# Designing a minibinder against a DUF6597 domain-containing transcriptional factor

The target is a DUF6597 domain-containing transcriptional factor from Spirosomataceae, or possibly one domain of it.

Target sequence: MVFEHILPSPYLKPFVKRYLLLHFKVGQSEASFMKPYPPCPEQCLTFNPRTTLTSVNQHTDEIVNRTACYLSGQQVSRLNLHITNDYMMLKVVFHPGAMYRIFGVPLALITDQYVDAQSVIGNEIKTVNEQMANAVSYQQIINIAEAYL

Starting binder sequence: MTEYEKQKQELRDYMKENGFDVPDDLDFDDEDAVVKVLENSNDIAVMKALFMYEALYSMRMAMQ

Predicted complex (target, then binder):
Amino acid sequence: MVFEHILPSPYLKPFVKRYLLLHFKVGQSEASFMKPYPPCPEQCLTFNPRTTLTSVNQHTDEIVNRTACYLSGQQVSRLNLHITNDYMMLKVVFHPGAMYRIFGVPLALITDQYVDAQSVIGNEIKTVNEQMANAVSYQQIINIAEAYL
Amino acid sequence: MTEYEKQKQELRDYMKENGFDVPDDLDFDDEDAVVKVLENSNDIAVMKALFMYEALYSMRMAMQ
């Protein structure tokens, strides 16, 4: 299990508050749980280079698959999350306004949303996520993210 | 009760209900202490607690 908050390199400190690195292996059983809300008010870019999250609506059983890379802001909705084995996440937490300054993403686009990052900020991010999937260390994952930002 | 304190209490209750040995005086602002309480299992309860803790952490950081 890895759960670690990491400070950005000095040149990124004006834009990035911190990274969260999470790596968790579920045994033979798949995991499903309701994410507690309201969660966080911070704006984030999230990479899932291994397995991705699936949301399930409790009333309709509608399944919504999150993309491997997504943007998020303030979240208020409750969801059941389905996570399979070998869950790896790198979350980039931005200072207020930095996502607009770097990527042109307005806050209103990402409030209570998990927006496909490739669709909004370009196809390059898919390549970045594939590089993370092939990384041989957690430090290399951070280096890949910082080279992209 | 603030939303931060409500979420903190929800996380504490969840951890106790799922058999974690939670000190009554656990400081949720001390990440190392929280992770140490969670650090012994790869089961679903640890995973949910980690996501609940990240939400709590994010709320605290945003208030600064």

All structures and binding changes described here are computational predictions, not experimental observations.

## Variant 1: lysine in place of Glu39

Introduced into the binder's second helix, lysine in place of Glu39 is predicted to be neutral for binding. Both side chains rest against the target's Met1, which suggests that this contact is indifferent to charge. The starting binder remains the reference, the best design so far, on which each variant is built and against which it is judged.

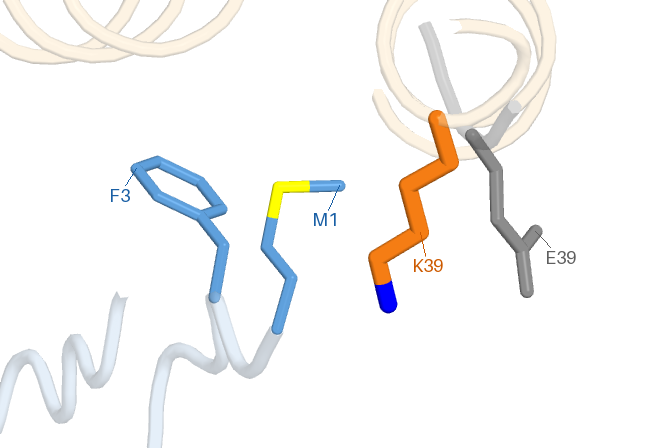
Lysine in place of binder Glu39 near target Met1 and Phe3, with the old side chain gray, the new one orange and target residues blue. Dashes in these pictures mark polar contacts in a single prediction; the discussion ignores those that don't recur across predictions.

## Variant 2: glutamate in place of Ile44

With glutamate in place of Ile44, in the third helix, predicted binding comes out about equal to the reference. Isoleucine packs against the target's Ala31 and Phe33, whereas glutamate lies against Ser32. The position may be exposed enough to accommodate a charge. Ile44 stays.

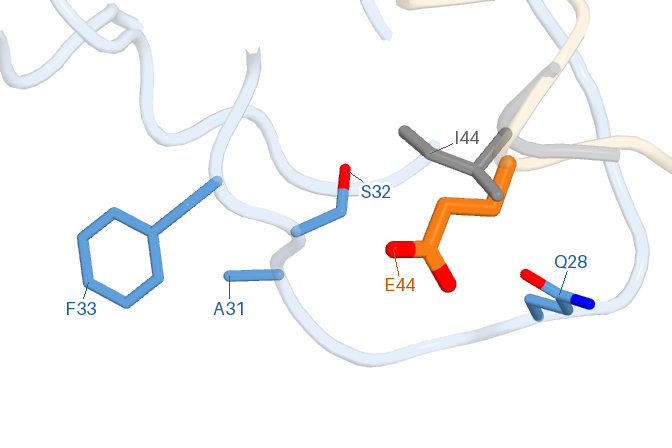
Glutamate in place of binder Ile44, with target Ala31, Ser32 and Phe33.

## Variant 3: lysine in place of Glu31

The variant with lysine in place of Glu31 shows poorer predicted binding. From the second helix, glutamate packs against the target's His5 and hydrogen-bonds to it. Lysine turns instead to Phe3, touching it and bonding to its backbone, and forms a salt bridge with the target's Glu4. These new contacts apparently cannot make up for losing His5, so Glu31 is kept.

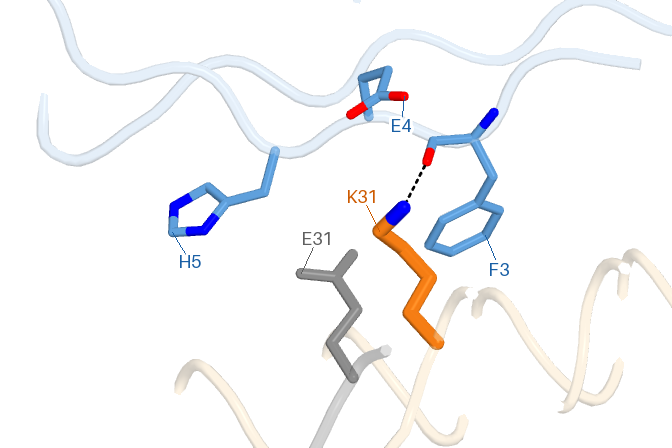
Lysine in place of binder Glu31, with target Phe3, Glu4 and His5.

## Variant 4: aspartate in place of Ala55

Given aspartate in place of Ala55, the binder is expected to hold the target about as strongly. This third-helix alanine only grazes the target's Pro39 and Cys40, while aspartate makes a salt bridge with its Lys35. Such ion pairs often give little net gain, because both charges must shed water. The reference is unchanged.

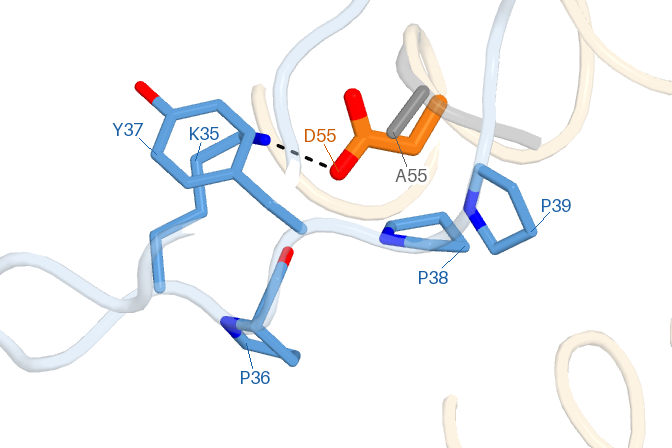
Aspartate in place of binder Ala55, with the target stretch from Lys35 to Pro39.

## Variant 5: methionine in place of Asn42

Methionine in place of Asn42 does essentially nothing to modelled binding. Asparagine, in a binder loop, has no stable partner on the target. Methionine brushes the target from Phe24 to Gly27, probably too lightly to bury much of its nonpolar surface. The mutation is not adopted.

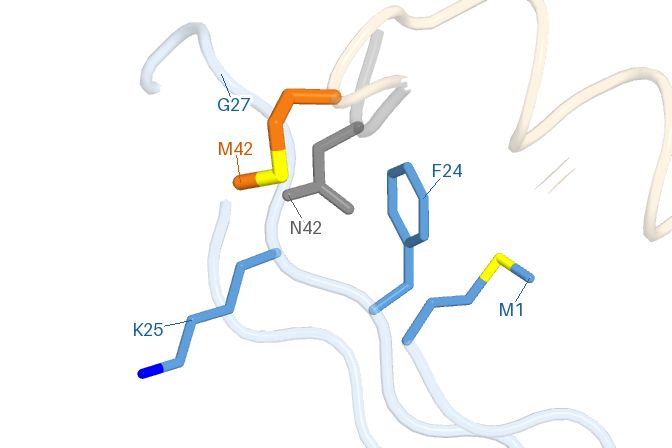
Methionine in place of binder Asn42, with target Phe24, Lys25 and Gly27.

## Variant 6: tryptophan in place of Gln7

Our model suggests that tryptophan in place of Gln7 leaves recognition of the target much as it is. From the first helix, glutamine skims the target's Tyr37, Pro38 and Pro39. Tryptophan settles against Pro36, Tyr37 and Pro38. Aromatic rings often pair well with proline, yet the added contact brings no clear benefit, and Gln7 remains.

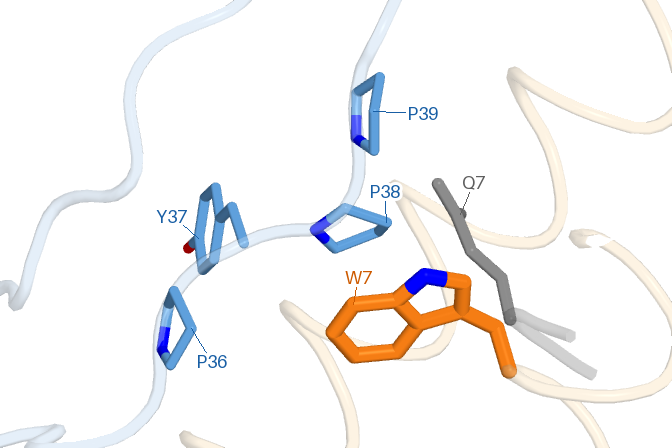
Tryptophan in place of binder Gln7, with target Pro36, Tyr37, Pro38 and Pro39.

## Variant 7: methionine in place of Gln7

Methionine in place of Gln7 is a neutral change for predicted binding. It turns glutamine's glancing contacts into packing against the target's Pro38. Elsewhere, binder Glu17 gains a salt bridge to target Lys35, while binder Met47 and Lys48 leave target Phe33. Position 7 appears peripheral, and the reference stands.

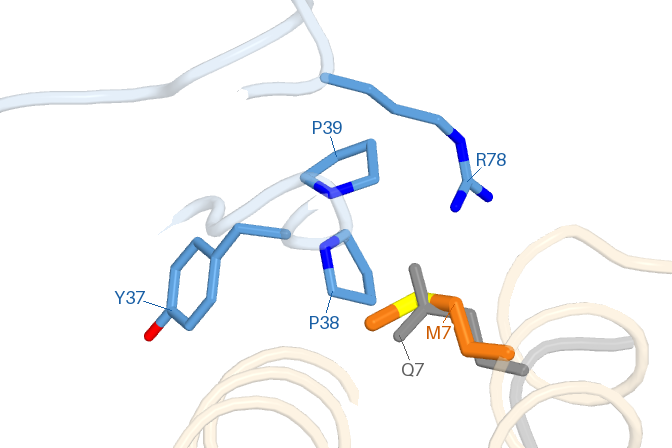
Methionine in place of binder Gln7, with target Tyr37, Pro38 and Pro39.

## Variant 8: glutamine in place of Lys48

With glutamine in place of Lys48, computed binding comes out stronger than for the reference. Lysine, in the third helix, lies against the target's Phe33. Glutamine packs against Met34 and Lys35 and hydrogen-bonds to the Lys35 backbone, and binder Phe51 also reaches target Met34. The gain may come from this closer fit, or from removing a positive charge near the target's lysine. This variant becomes the reference.

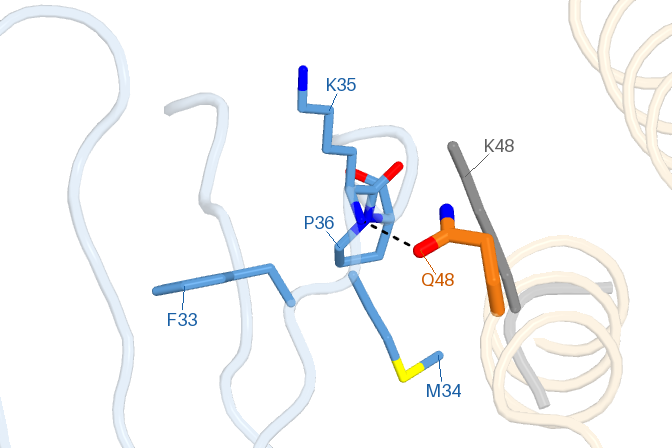
Glutamine in place of binder Lys48, with target Phe33, Met34 and Lys35.

## Variant 9: phenylalanine in place of Val46

The variant with phenylalanine in place of Val46 shows poorer modelled binding. Valine, in the third helix, sits against the target's Phe24, but the larger ring goes to Met1 instead. Binder Ile44 and Phe51 also lose touch with target Ser32 and Met34, respectively. The ring is probably too bulky for valine's place, and Val46 is retained.

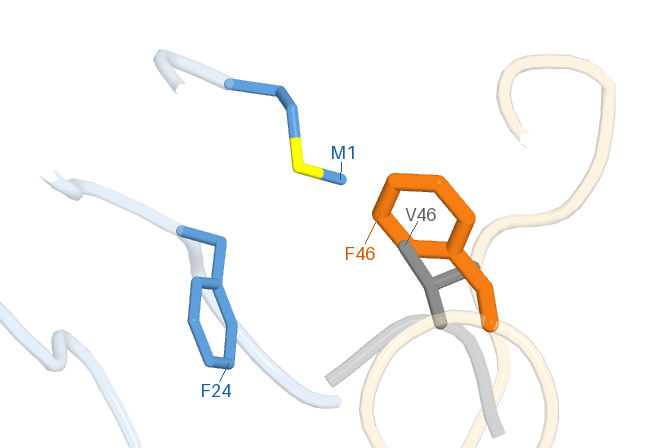
Phenylalanine in place of binder Val46, with target Met1 and Phe24.

## Variant 10: valine in place of Glu54

Given valine in place of Glu54, the binder is predicted to hold the target far less strongly. This third-helix glutamate packs against the target's Phe3, Leu20 and Lys91, hydrogen-bonds to His5 and forms a salt bridge with Lys91. Valine preserves only the packing with Phe3 and Leu20. The likely cost is the missing carboxylate, which leaves Lys91 without its partner. Glu54 stays.

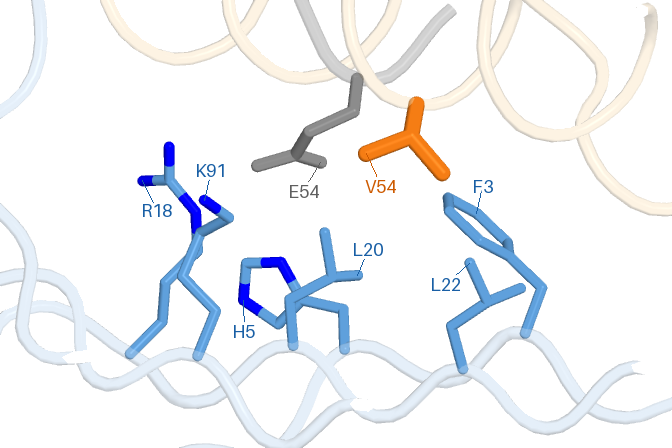
Valine in place of binder Glu54, with target Phe3, His5, Leu20 and Lys91.

## Variant 11: tyrosine in place of Glu31

Tyrosine in place of Glu31 sharply reduces predicted binding. Like glutamate in the current reference, it packs against the target's Phe3 and His5. However, it hydrogen-bonds to their backbone and gives up the bond to the histidine side chain. Lysine loses that bond too, so a carboxylate facing His5 seems to be what matters. Glu31 is kept.

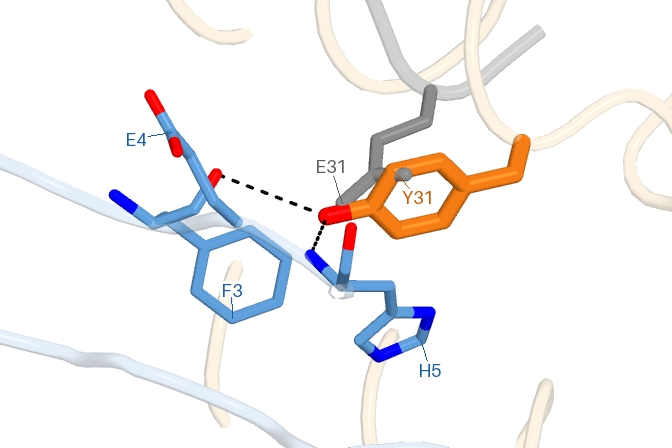
Tyrosine in place of binder Glu31, with target Phe3, Glu4 and His5.

## Variant 12: glutamine in place of Tyr57

Our model suggests that glutamine in place of Tyr57 hinders recognition of the target. From the third helix, tyrosine lies against the target's His5 and Arg18, whose flat side chains make good partners for an aromatic ring. Glutamine leaves both and touches Phe3. Losing the ring's packing plausibly explains the decline, and Tyr57 remains.

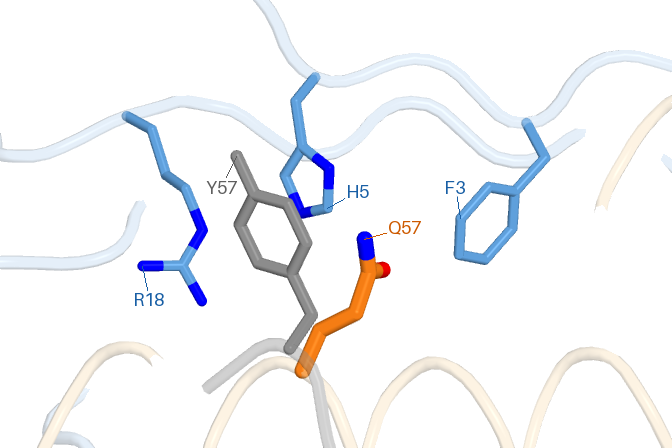
Glutamine in place of binder Tyr57, with target Phe3, His5 and Arg18.

## Variant 13: alanine in place of Ser41

Introduced into a binder loop, alanine in place of Ser41 is a predicted setback for binding. Neither residue holds a lasting contact with the target, so direct contacts do not explain the result. Serine may help shape the loop leading into the third helix, and it is retained.

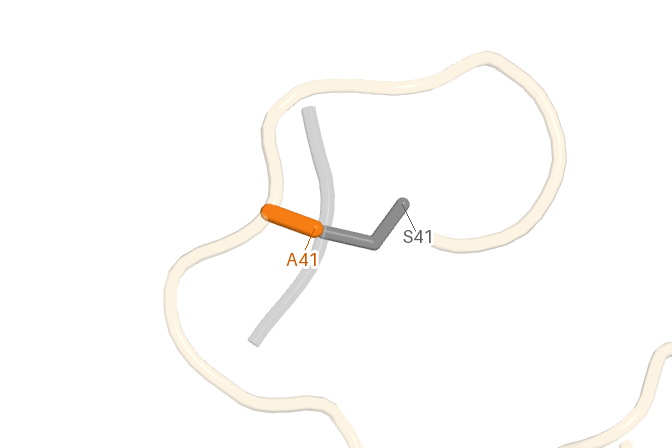
Alanine in place of binder Ser41, with no target residue near enough to be drawn.

## Variant 14: glutamate in place of Gln48

With glutamate in place of Gln48, expected binding comes out about level with the reference. Glutamate keeps the hydrogen bond to the backbone of target Lys35, although its packing moves from Met34 and Lys35 to Phe33. Both residues make that bond and lack the original lysine's positive charge, so either feature could underlie the earlier gain. Gln48 stays.

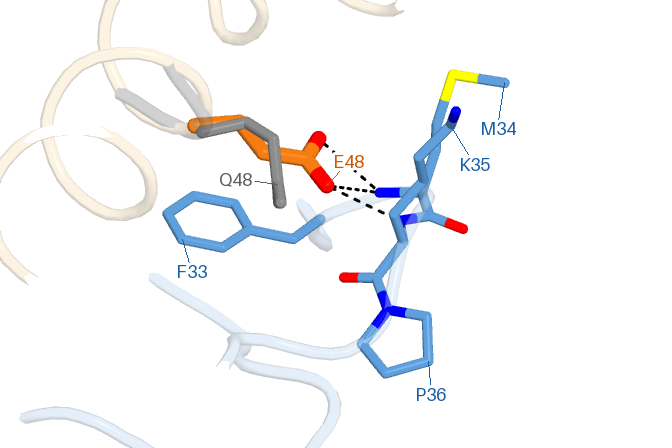
Glutamate in place of binder Gln48, with target Phe33, Met34 and Lys35.

## Variant 15: tyrosine in place of Met59

The variant with tyrosine in place of Met59 shows poorer computed binding. Late in the third helix, methionine hardly reaches the target's Pro41, whereas tyrosine packs against it. Meanwhile, binder Met47 loses target Tyr87, and binder Phe51 loses target Met34. The ring may gain its contact by nudging the helix out of position. The mutation is dropped.

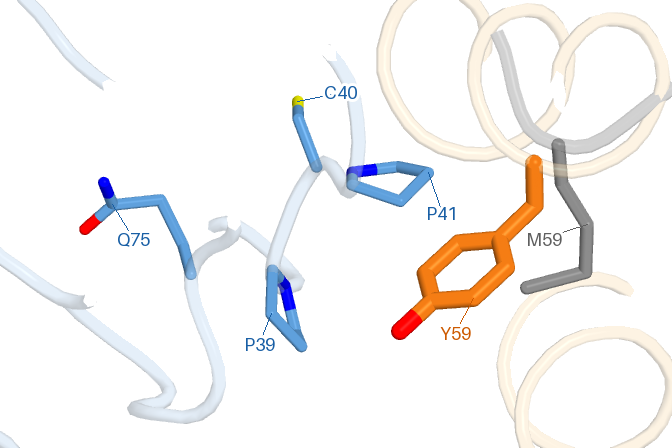
Tyrosine in place of binder Met59, with target Pro39, Cys40 and Pro41.

## Variant 16: asparagine in place of Leu50

Given asparagine in place of Leu50, the binder is expected to hold the target much less strongly. Leucine, midway along the third helix, packs against the target's Met1 and Phe3. Asparagine sits against Phe3 and Phe24, and binder Glu54 loses its hydrogen bond to target His5. Placing a polar amide among these hydrophobic rings is probably costly. Leu50 is kept.

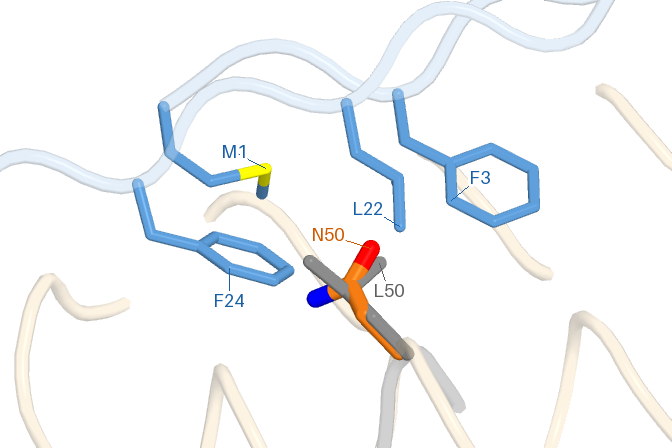
Asparagine in place of binder Leu50, with target Met1, Phe3, Leu22 and Phe24.

## Variant 17: valine in place of Gln7

Valine in place of Gln7 makes essentially no difference to predicted binding. Glutamine grazes the target's Tyr37 and Pro39, while valine rests on Pro38. As with tryptophan and methionine, more contact with this proline-rich stretch appears to add little. The reference is unchanged.

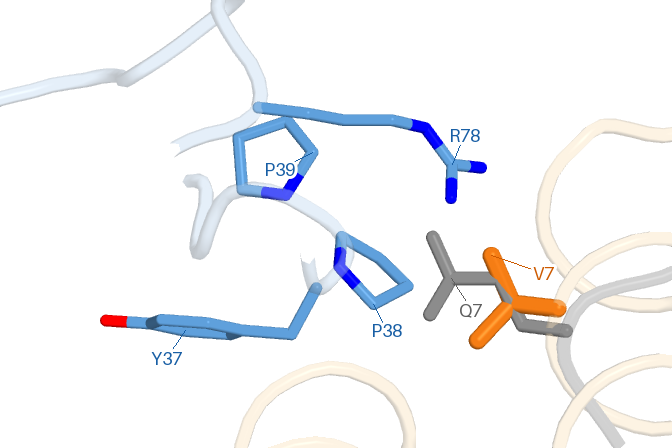
Valine in place of binder Gln7, with target Tyr37, Pro38 and Pro39.

## Variant 18: alanine in place of Ser58

Our model suggests that alanine in place of Ser58 enhances recognition of the target. Serine, in the third helix, hydrogen-bonds to the target's Glu42, whereas alanine only brushes Glu42 and Arg18. Elsewhere, the binder's Glu31, Val35 and Ile44 gain contact with target Glu4, Met1 and Phe33, respectively, though binder Phe51 loses some packing. Alanine favors helices more than serine does, so a steadier or better-seated helix may outweigh the lost bond. This variant becomes the reference.

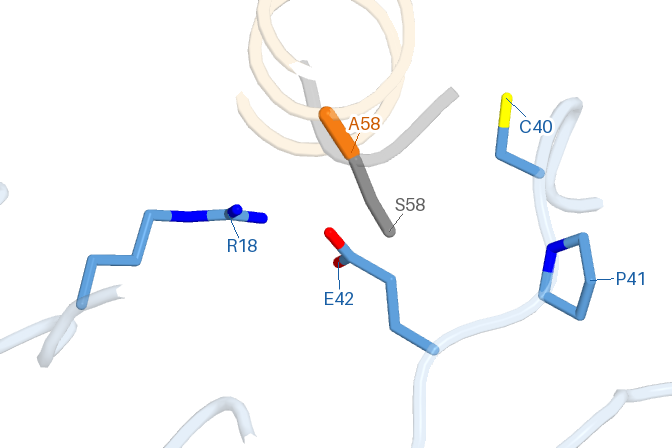
Alanine in place of binder Ser58, with target Arg18, Cys40, Pro41 and Glu42.

## Variant 19: lysine in place of Tyr57

Lysine in place of Tyr57 is a large setback for predicted binding. Tyrosine packs against the target's His5 and Arg18, but the lysine variant cannot be placed reliably, so its contacts are unknown. Like glutamine, lysine lacks the ring, and it may also be repelled by Arg18. Tyr57 stays.

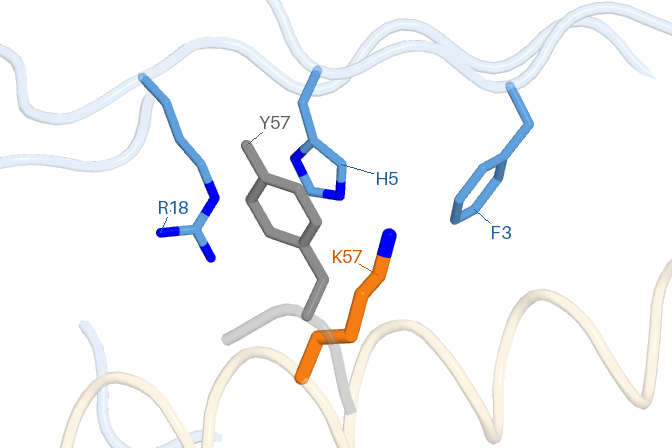
Lysine in place of binder Tyr57, with target Phe3, His5 and Arg18.

## The final design

The best design carries glutamine in place of Lys48 and alanine in place of Ser58. It is predicted to bind far better than the starting binder, and its interface is modelled with confidence.

Final binder sequence: MTEYEKQKQELRDYMKENGFDVPDDLDFDDEDAVVKVLENSNDIAVMQALFMYEALYAMRMAMQ

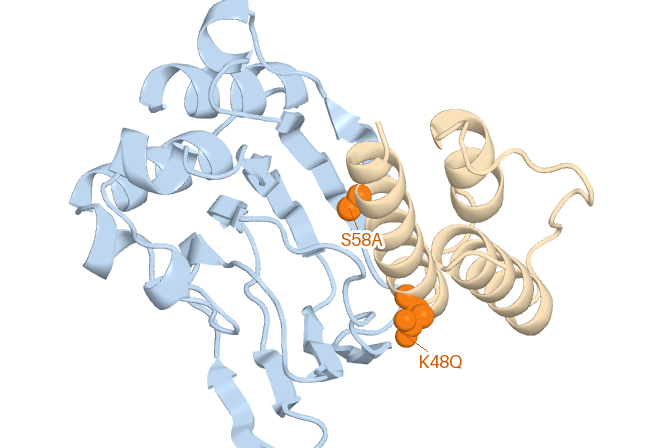
The final complex, with the target pale blue, the binder pale orange and the side chains that differ from the start as orange spheres.

## What this target wants from a binder

The predictions favor a binder that lays its third helix across the target's strands, supported by the second helix. They favor hydrophobic side chains of suitable size at binder positions 46 and 50: valine against target Phe24 and leucine against target Phe3. The binder's Met47 and Phe51 extend this packing around target Phe33, although neither is tested by mutation.

Alongside this patch, the predictions favor glutamate at binder position 31 for target His5, glutamate at 54 for target Lys91, and tyrosine at 57 against target His5 and Arg18. Binder position 48 does best with glutamine or glutamate, which can hydrogen-bond to the target backbone around Met34 and Lys35. Alanine is preferred to serine at 58, and serine to alanine at 41.

The predictions argue against giving up either of those glutamates or the tyrosine ring, putting a polar residue at 50, or adding aromatic bulk at 46 or 59. Binder positions 7, 39, 42, 44 and 55 tolerate the substitutions tried, but new contacts there bring no clear gain in predicted binding.